Biochemist: The target is a response regulator from Pseudomonas: MNRVVIAEDEGLLVEMLTELFAEEGFVVTAFGTADEAWRHLKAQQSPPDLLFTDVKMPGRMDGLELADAFSALWPAIPVVISSGHVHSAEHPHSQTSFLAKPWSFDALSKVCRNVRASTS

The starting design is a 66-residue minibinder: QREERAEEAVERILERIREVEEEAARRGGEESEEVRRELAIMDAYRDLIRELLRRIRRRRRRRRRR

Co-folded model of the target and the binder:
Amino acid sequence: MNRVVIAEDEGLLVEMLTELFAEEGFVVTAFGTADEAWRHLKAQQSPPDLLFTDVKMPGRMDGLELADAFSALWPAIPVVISSGHVHSAEHPHSQTSFLAKPWSFDALSKVCRNVRASTS
Amino acid sequence: QREERAEEAVERILERIREVEEEAARRGGEESEEVRRELAIMDAYRDLIRELLRRIRRRRRRRRRR
Repeated sequence: MNRVVIAEDEGLLVEMLTELFAEEGFVVTAFGTADEAWRHLKAQQSPPDLLFTDVKMPGRMDGLELADAFSALWPAIPVVISSGHVHSAEHPHSQTSFLAKPWSFDALSKVCRNVRASTS
Repeated sequence: QREERAEEAVERILERIREVEEEAARRGGEESEEVRRELAIMDAYRDLIRELLRRIRRRRRRRRRR
């Protein structure tokens, strides 16, 4: 059973993501801030199969900082960074990718398929 | 239990959409900042919301058929 951790402060988006990931067979854990997500992730003995994070959220950490901290701890686990801005010429960590808002169902479904393929 | 939770989540999304639209209609353009933000999200993610609802409704119909 694949696990995803979601960091997203917009409640409607959290509900849409939770339902989509659950439909794809993921166990979902969601947080409204990167700080809360990071505290949870640090306390785990094993990583999730995917971290899905927004960039801008209330609190001290943003999603870029969360992704960096997470990848330092678990460099092999994919991270998707959700952004409303176009990221040109950026050089993500090898397991990190950007997904532009607003997301499509097909783009999110492809993320899920890629995670399942890598954990089989 | 997972199926029951998934159906409850869909119904919450549908109910929230209805509530936001009703509140916007009642206020005649004086909607709260929260309602305004939610309407903008619903507009931006319209296609995603439609596809998600279609799949959930299709799954529910298949389960009710004999």

Where do they meet?

Structural biologist: Mostly along the binder's second helix. Its Tyr45, Leu48, Ile49 and Leu52 cover a hydrophobic target patch formed by Leu13, Met16, Leu20, Pro102, Trp103 and Phe105. At the acidic rim, binder Arg37 and Arg59 pair with target Glu10 and Glu23. These structures and binding effects, however plausible, are computed rather than measured.

Biochemist: In the first trial, do Arg16 to Gln and Glu51 to Tyr leave the target bound more firmly?

Structural biologist: No, less firmly, by prediction. Binder Arg16 originally rests against target Leu12, and Glu51 against target Phe105. The variant has no reliable pose, so contacts cannot explain the loss. The starting design remains the incumbent, the best so far.

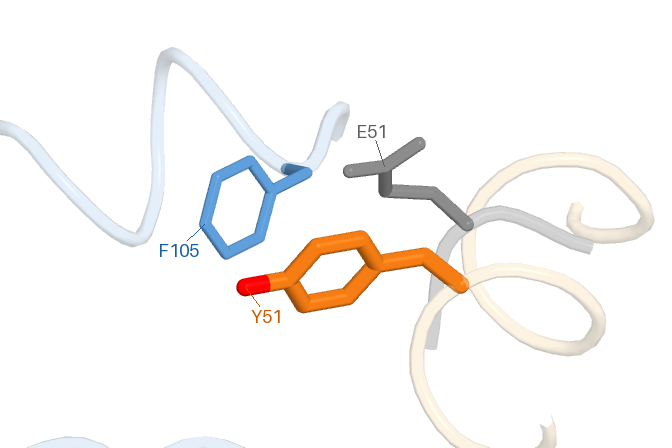
Glu51 to Tyr near target Phe105, with the old side chain gray, the new one orange and target residues blue. Here and below, any dashes link polar atoms that lie close in one sampled model; the discussion ignores those that don't recur across predictions.

Biochemist: Would Glu38 to Arg with Arg59 to Lys disrupt binding?

Structural biologist: No, predicted binding looks undisturbed. Position 38 trades contact with target Leu12 for a salt bridge to Glu10, while Lys59 only grazes target Glu23, the arginine's former partner. One bridge may offset the other. Neither change is kept.

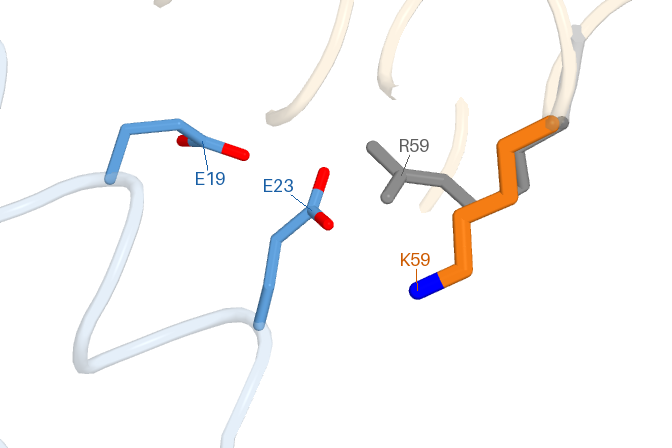
Arg59 to Lys, with target Glu19 and Glu23.

Biochemist: Are Arg5 to Met and Arg55 to Asn favourable for binding?

Structural biologist: Yes, strongly favourable in the prediction, and this becomes the incumbent. In the binder's first helix, Arg5 has no lasting partner, whereas Met5 lies against target Thr18, Ala22 and Val28, a surface suited to a nonpolar chain. Binder Arg2 also gains a hydrogen bond to the backbone of target Gly25. Position 55 touches target Phe105 either way. This trial alone cannot divide the credit.

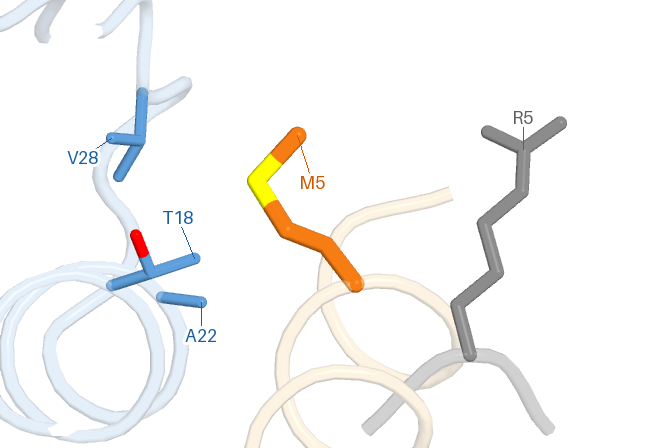
Arg5 to Met, with target Thr18, Ala22 and Val28.

Biochemist: After reverting Asn55 to Arg, does the binder attach better?

Structural biologist: No, it is predicted to attach far less well, so Asn55 matters here and stays. Both side chains touch target Phe105, but the binder's distant Arg2 loses target Gly25 and Phe26, and its Met5 loses target Ala22. Arginine may shift how this design sits.

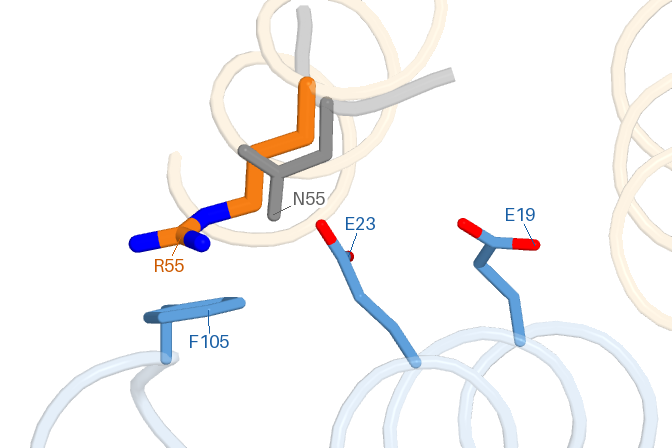
Asn55 to Arg, with target Glu19, Glu23 and Phe105.

Biochemist: What does Ile49 to Met do to affinity?

Structural biologist: It raises predicted affinity, and Met49 joins the incumbent. Both residues contact target Met16, but flexible, unbranched methionine may fit it more comfortably. Binder Leu52 and Ile56 now reach target Glu23, although Arg2 loses its contacts and binder Glu51 approaches the like charge of target Asp106.

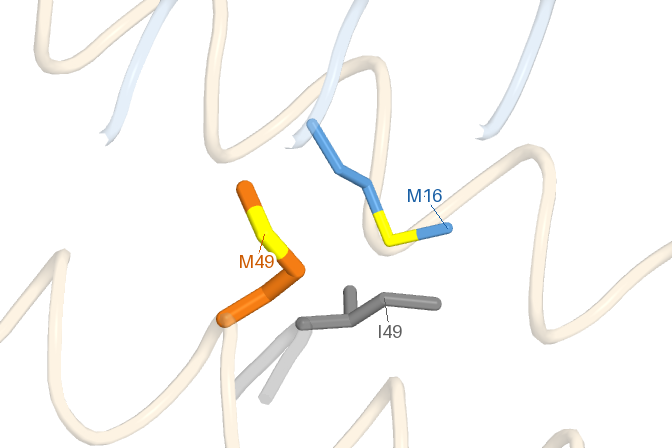
Ile49 to Met, with target Met16.

Biochemist: Does Ile56 to His hold the target more firmly than the incumbent does?

Structural biologist: No, less firmly in the model, so Ile56 stays. Histidine keeps the contact with target Glu23 and adds a hydrogen bond to it. The contacts don't explain the loss, though such a bond may fail to repay the cost of displacing water.

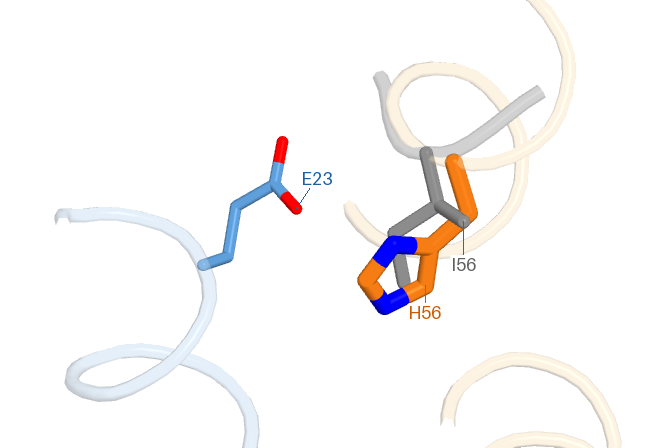
Ile56 to His, with target Glu23.

Biochemist: Would Leu48 to Ala with Asn55 to Arg disrupt binding?

Structural biologist: No, computed binding looks undisturbed, and the incumbent stands. Binder Leu48 by now lies against target Trp103 and Ser104, while alanine touches Ser104 and Phe105. Arg55 retains target Phe105. Leucine's bulk seems dispensable in this combination.

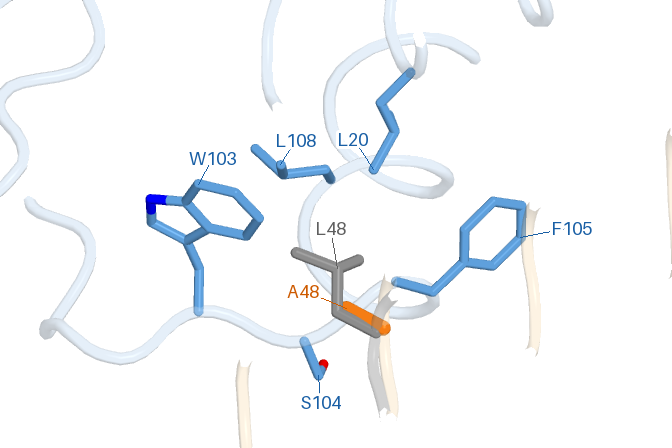
Leu48 to Ala, with target Trp103, Ser104 and Phe105.

Biochemist: Is Val20 to Arg with Asn55 to Arg favourable?

Structural biologist: It is predicted to be neutral, so neither is kept. Binder Val20 has no regular partner, whereas Arg20 bridges to target Glu10 and touches Leu12. Binder Arg55 keeps target Phe105, reaches Glu23 and bridges to Glu24. The charges are complementary, but salt bridges at the rim probably gain little in competition with water.

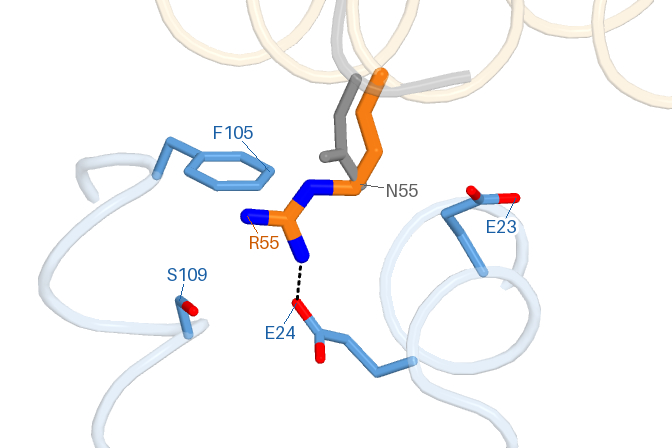
Asn55 to Arg, with target Glu23, Glu24 and Phe105.

Biochemist: After Tyr45 to Asp and Arg59 to Tyr, does the binder attach better?

Structural biologist: No, it is expected to attach far less well, and both are dropped. In the incumbent, Tyr45 spans target Leu13, Met16, Pro102 and Trp103, and Arg59 pairs with target Glu23. The variant cannot be placed with confidence. A carboxylate facing a hydrophobic patch is probably costly, but the missing salt bridge may contribute.

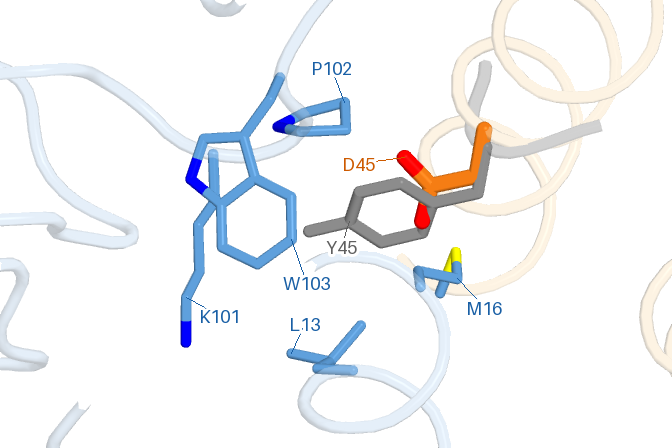
Tyr45 to Asp, laid onto the earlier design's pose, with target Leu13, Met16, Pro102 and Trp103.

Biochemist: What do Leu48 to Val and Glu51 to Gln do to affinity?

Structural biologist: Nothing meaningful; predicted affinity holds steady, as does the incumbent. Valine keeps target Ser104 and exchanges Trp103 for Leu20 and Phe105. Glutamine stays on target Phe105 without the like charge near Asp106, while binder Ile56 loses target Glu23. The packing seems to rearrange without improving.

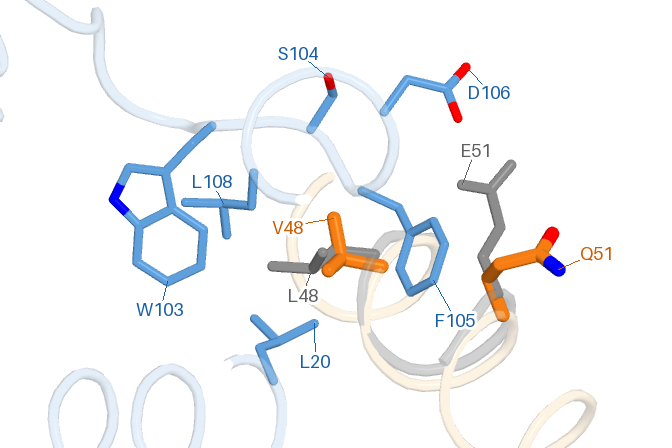
Leu48 to Val and Glu51 to Gln, with target Leu20, Trp103, Ser104, Phe105 and Asp106.

Biochemist: Do Met49 to Val and Glu51 to Val leave the target bound more firmly?

Structural biologist: No, just as firmly, as modelled, and neither is adopted. The valines preserve the respective contacts with target Met16 and Phe105, and the like-charge pairing disappears. Valine is branched like isoleucine, so branching at binder position 49 is not necessarily harmful, though the second change could mask a cost.

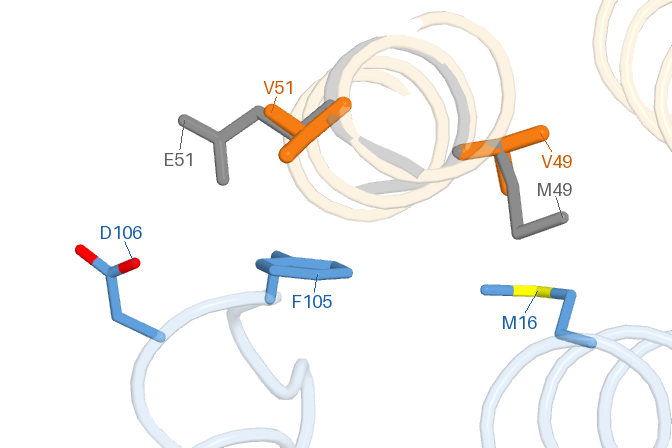
Met49 to Val and Glu51 to Val, with target Met16, Phe105 and Asp106.

Biochemist: Would Glu51 to Gln alone disrupt binding?

Structural biologist: No, predicted binding is about the same, and Glu51 stays. The amide touches target Phe105 as the acid does, while removing the negative charge beside target Asp106. That suggests the apparent repulsion costs little.

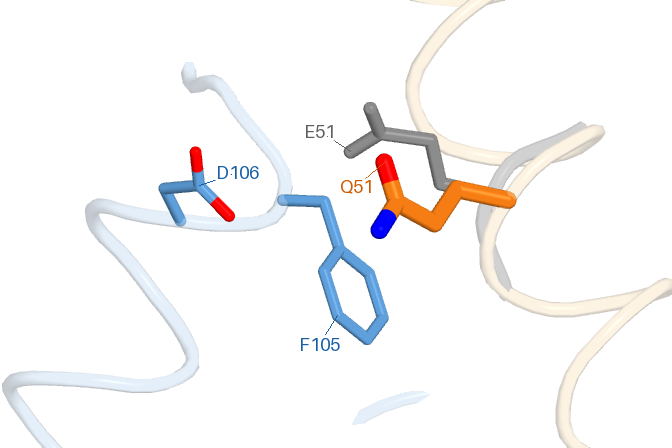
Glu51 to Gln, with target Phe105 and Asp106.

Biochemist: Are Tyr45 to Glu and Arg59 to Leu favourable?

Structural biologist: No, the prediction is strongly unfavourable, and the incumbent stands. No dependable pose emerges. Glutamate is longer than aspartate but still offers charge where the ring covers hydrophobic target residues, and leucine cannot form a salt bridge with target Glu23. Either change could be responsible.

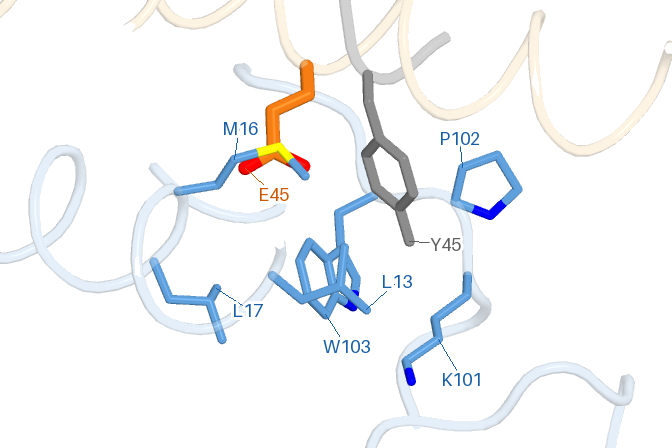
Tyr45 to Glu, laid onto the earlier design's pose, with target Leu13, Met16, Pro102 and Trp103.

Biochemist: After Tyr45 to Leu and Leu48 to Tyr, does the binder attach better?

Structural biologist: No, far less well by prediction, so both are discarded. Leu45 retains target Leu13 and Met16 but misses Pro102 and Trp103. Position 48 leaves target Trp103 and Ser104 for Met16, Leu20, Phe105 and Leu108, and binder Leu52 loses target Leu20. Both changed positions thus release the target's loop, which the new helix contacts apparently cannot make up for.

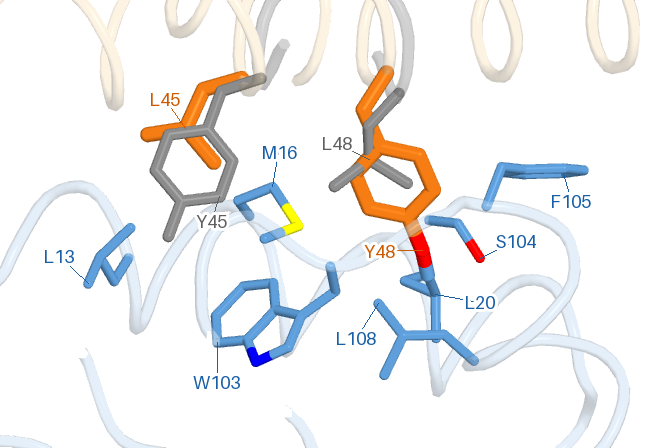
Tyr45 to Leu and Leu48 to Tyr, with target Leu13, Met16, Leu20, Trp103, Phe105 and Leu108.

Biochemist: What does Asn55 to Arg alone do to this incumbent's affinity?

Structural biologist: Nothing meaningful; computed affinity holds steady, and Asn55 stays. Either residue contacts target Phe105. The same change is very costly with Ile49, so its effect depends on the background. Perhaps the Met49 design, already lacking the binder's Arg2 contacts, has less to lose.

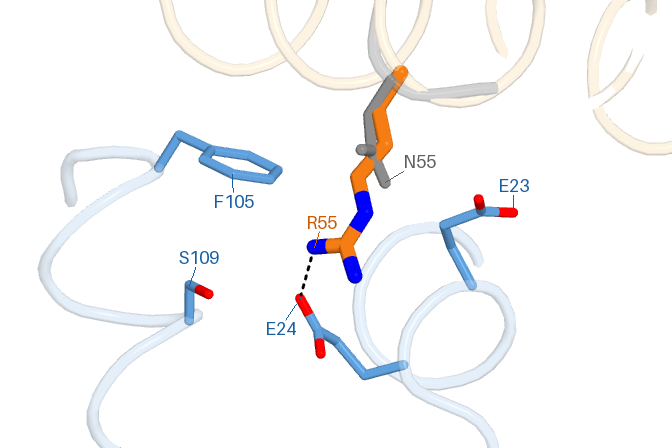
Asn55 to Arg, with target Glu23, Glu24, Phe105 and Ser109.

Biochemist: Do Ala6 to Arg and Ala44 to Phe leave the target bound more firmly?

Structural biologist: No, less firmly in the prediction, and neither is kept. Binder Ala6 only brushes target Glu19, whereas arginine contacts Glu19 and Ala22 and bridges to Glu23. Position 44 extends from target Pro102 to Lys101 and Trp103 as well, but binder Tyr45 loses Pro102 and Trp103. The new ring may crowd tyrosine off that loop.

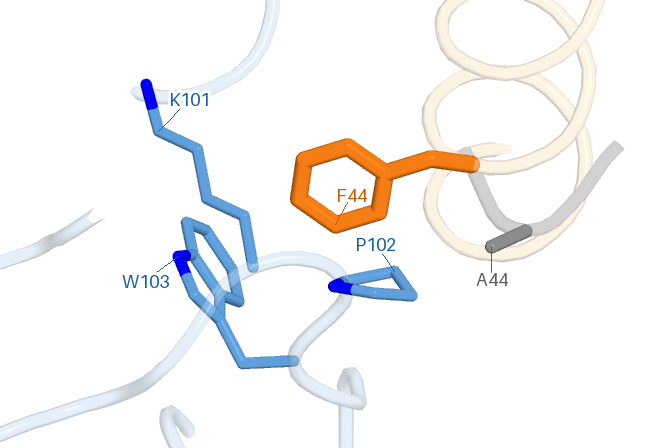
Ala44 to Phe, with target Lys101, Pro102 and Trp103.

Biochemist: Which design is best overall?

Structural biologist: The one carrying Arg5 to Met, Ile49 to Met and Arg55 to Asn, predicted to bind far better than the start: QREEMAEEAVERILERIREVEEEAARRGGEESEEVRRELAIMDAYRDLMRELLRNIRRRRRRRRRR

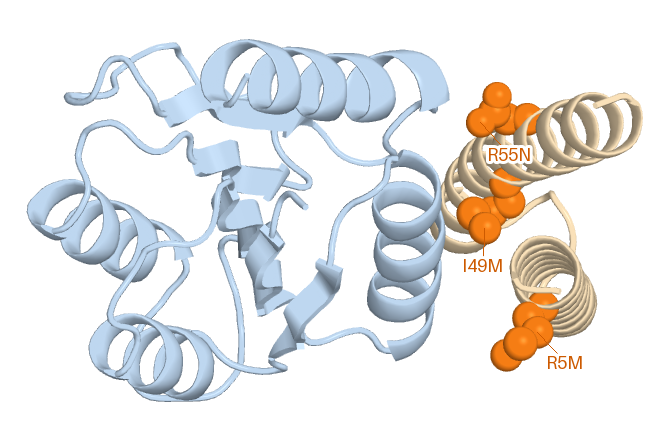
The final complex, with the target pale blue, the binder pale orange and side chains that differ from the start as orange spheres.

Biochemist: What does this target want from a binder?

Structural biologist: The predictions favour a hydrophobic helix face, with Tyr45 spanning target Leu13, Met16, Pro102 and Trp103, Met49 on target Met16, and Leu52 against target Leu20 and Phe105. Beside these, the best design has a small Ala44 and an aliphatic residue at 48. Toward the edge, isoleucine at 56 is preferred to histidine, and Arg59 pairs with target Glu23.

Asparagine is the safer choice at binder position 55, though its advantage depends on context. Met5 arrives with it, but is not shown to help alone and is not among the final interface contacts. Binder position 51 accepts glutamate or glutamine equally.

The predictions argue against replacing Tyr45 with an acid or leucine, or placing large rings at 44 or 48, although all that evidence comes from paired changes. Extra salt bridges at the rim bring no net gain in these trials, so the favoured design first preserves packing across both the target's helix and its loop.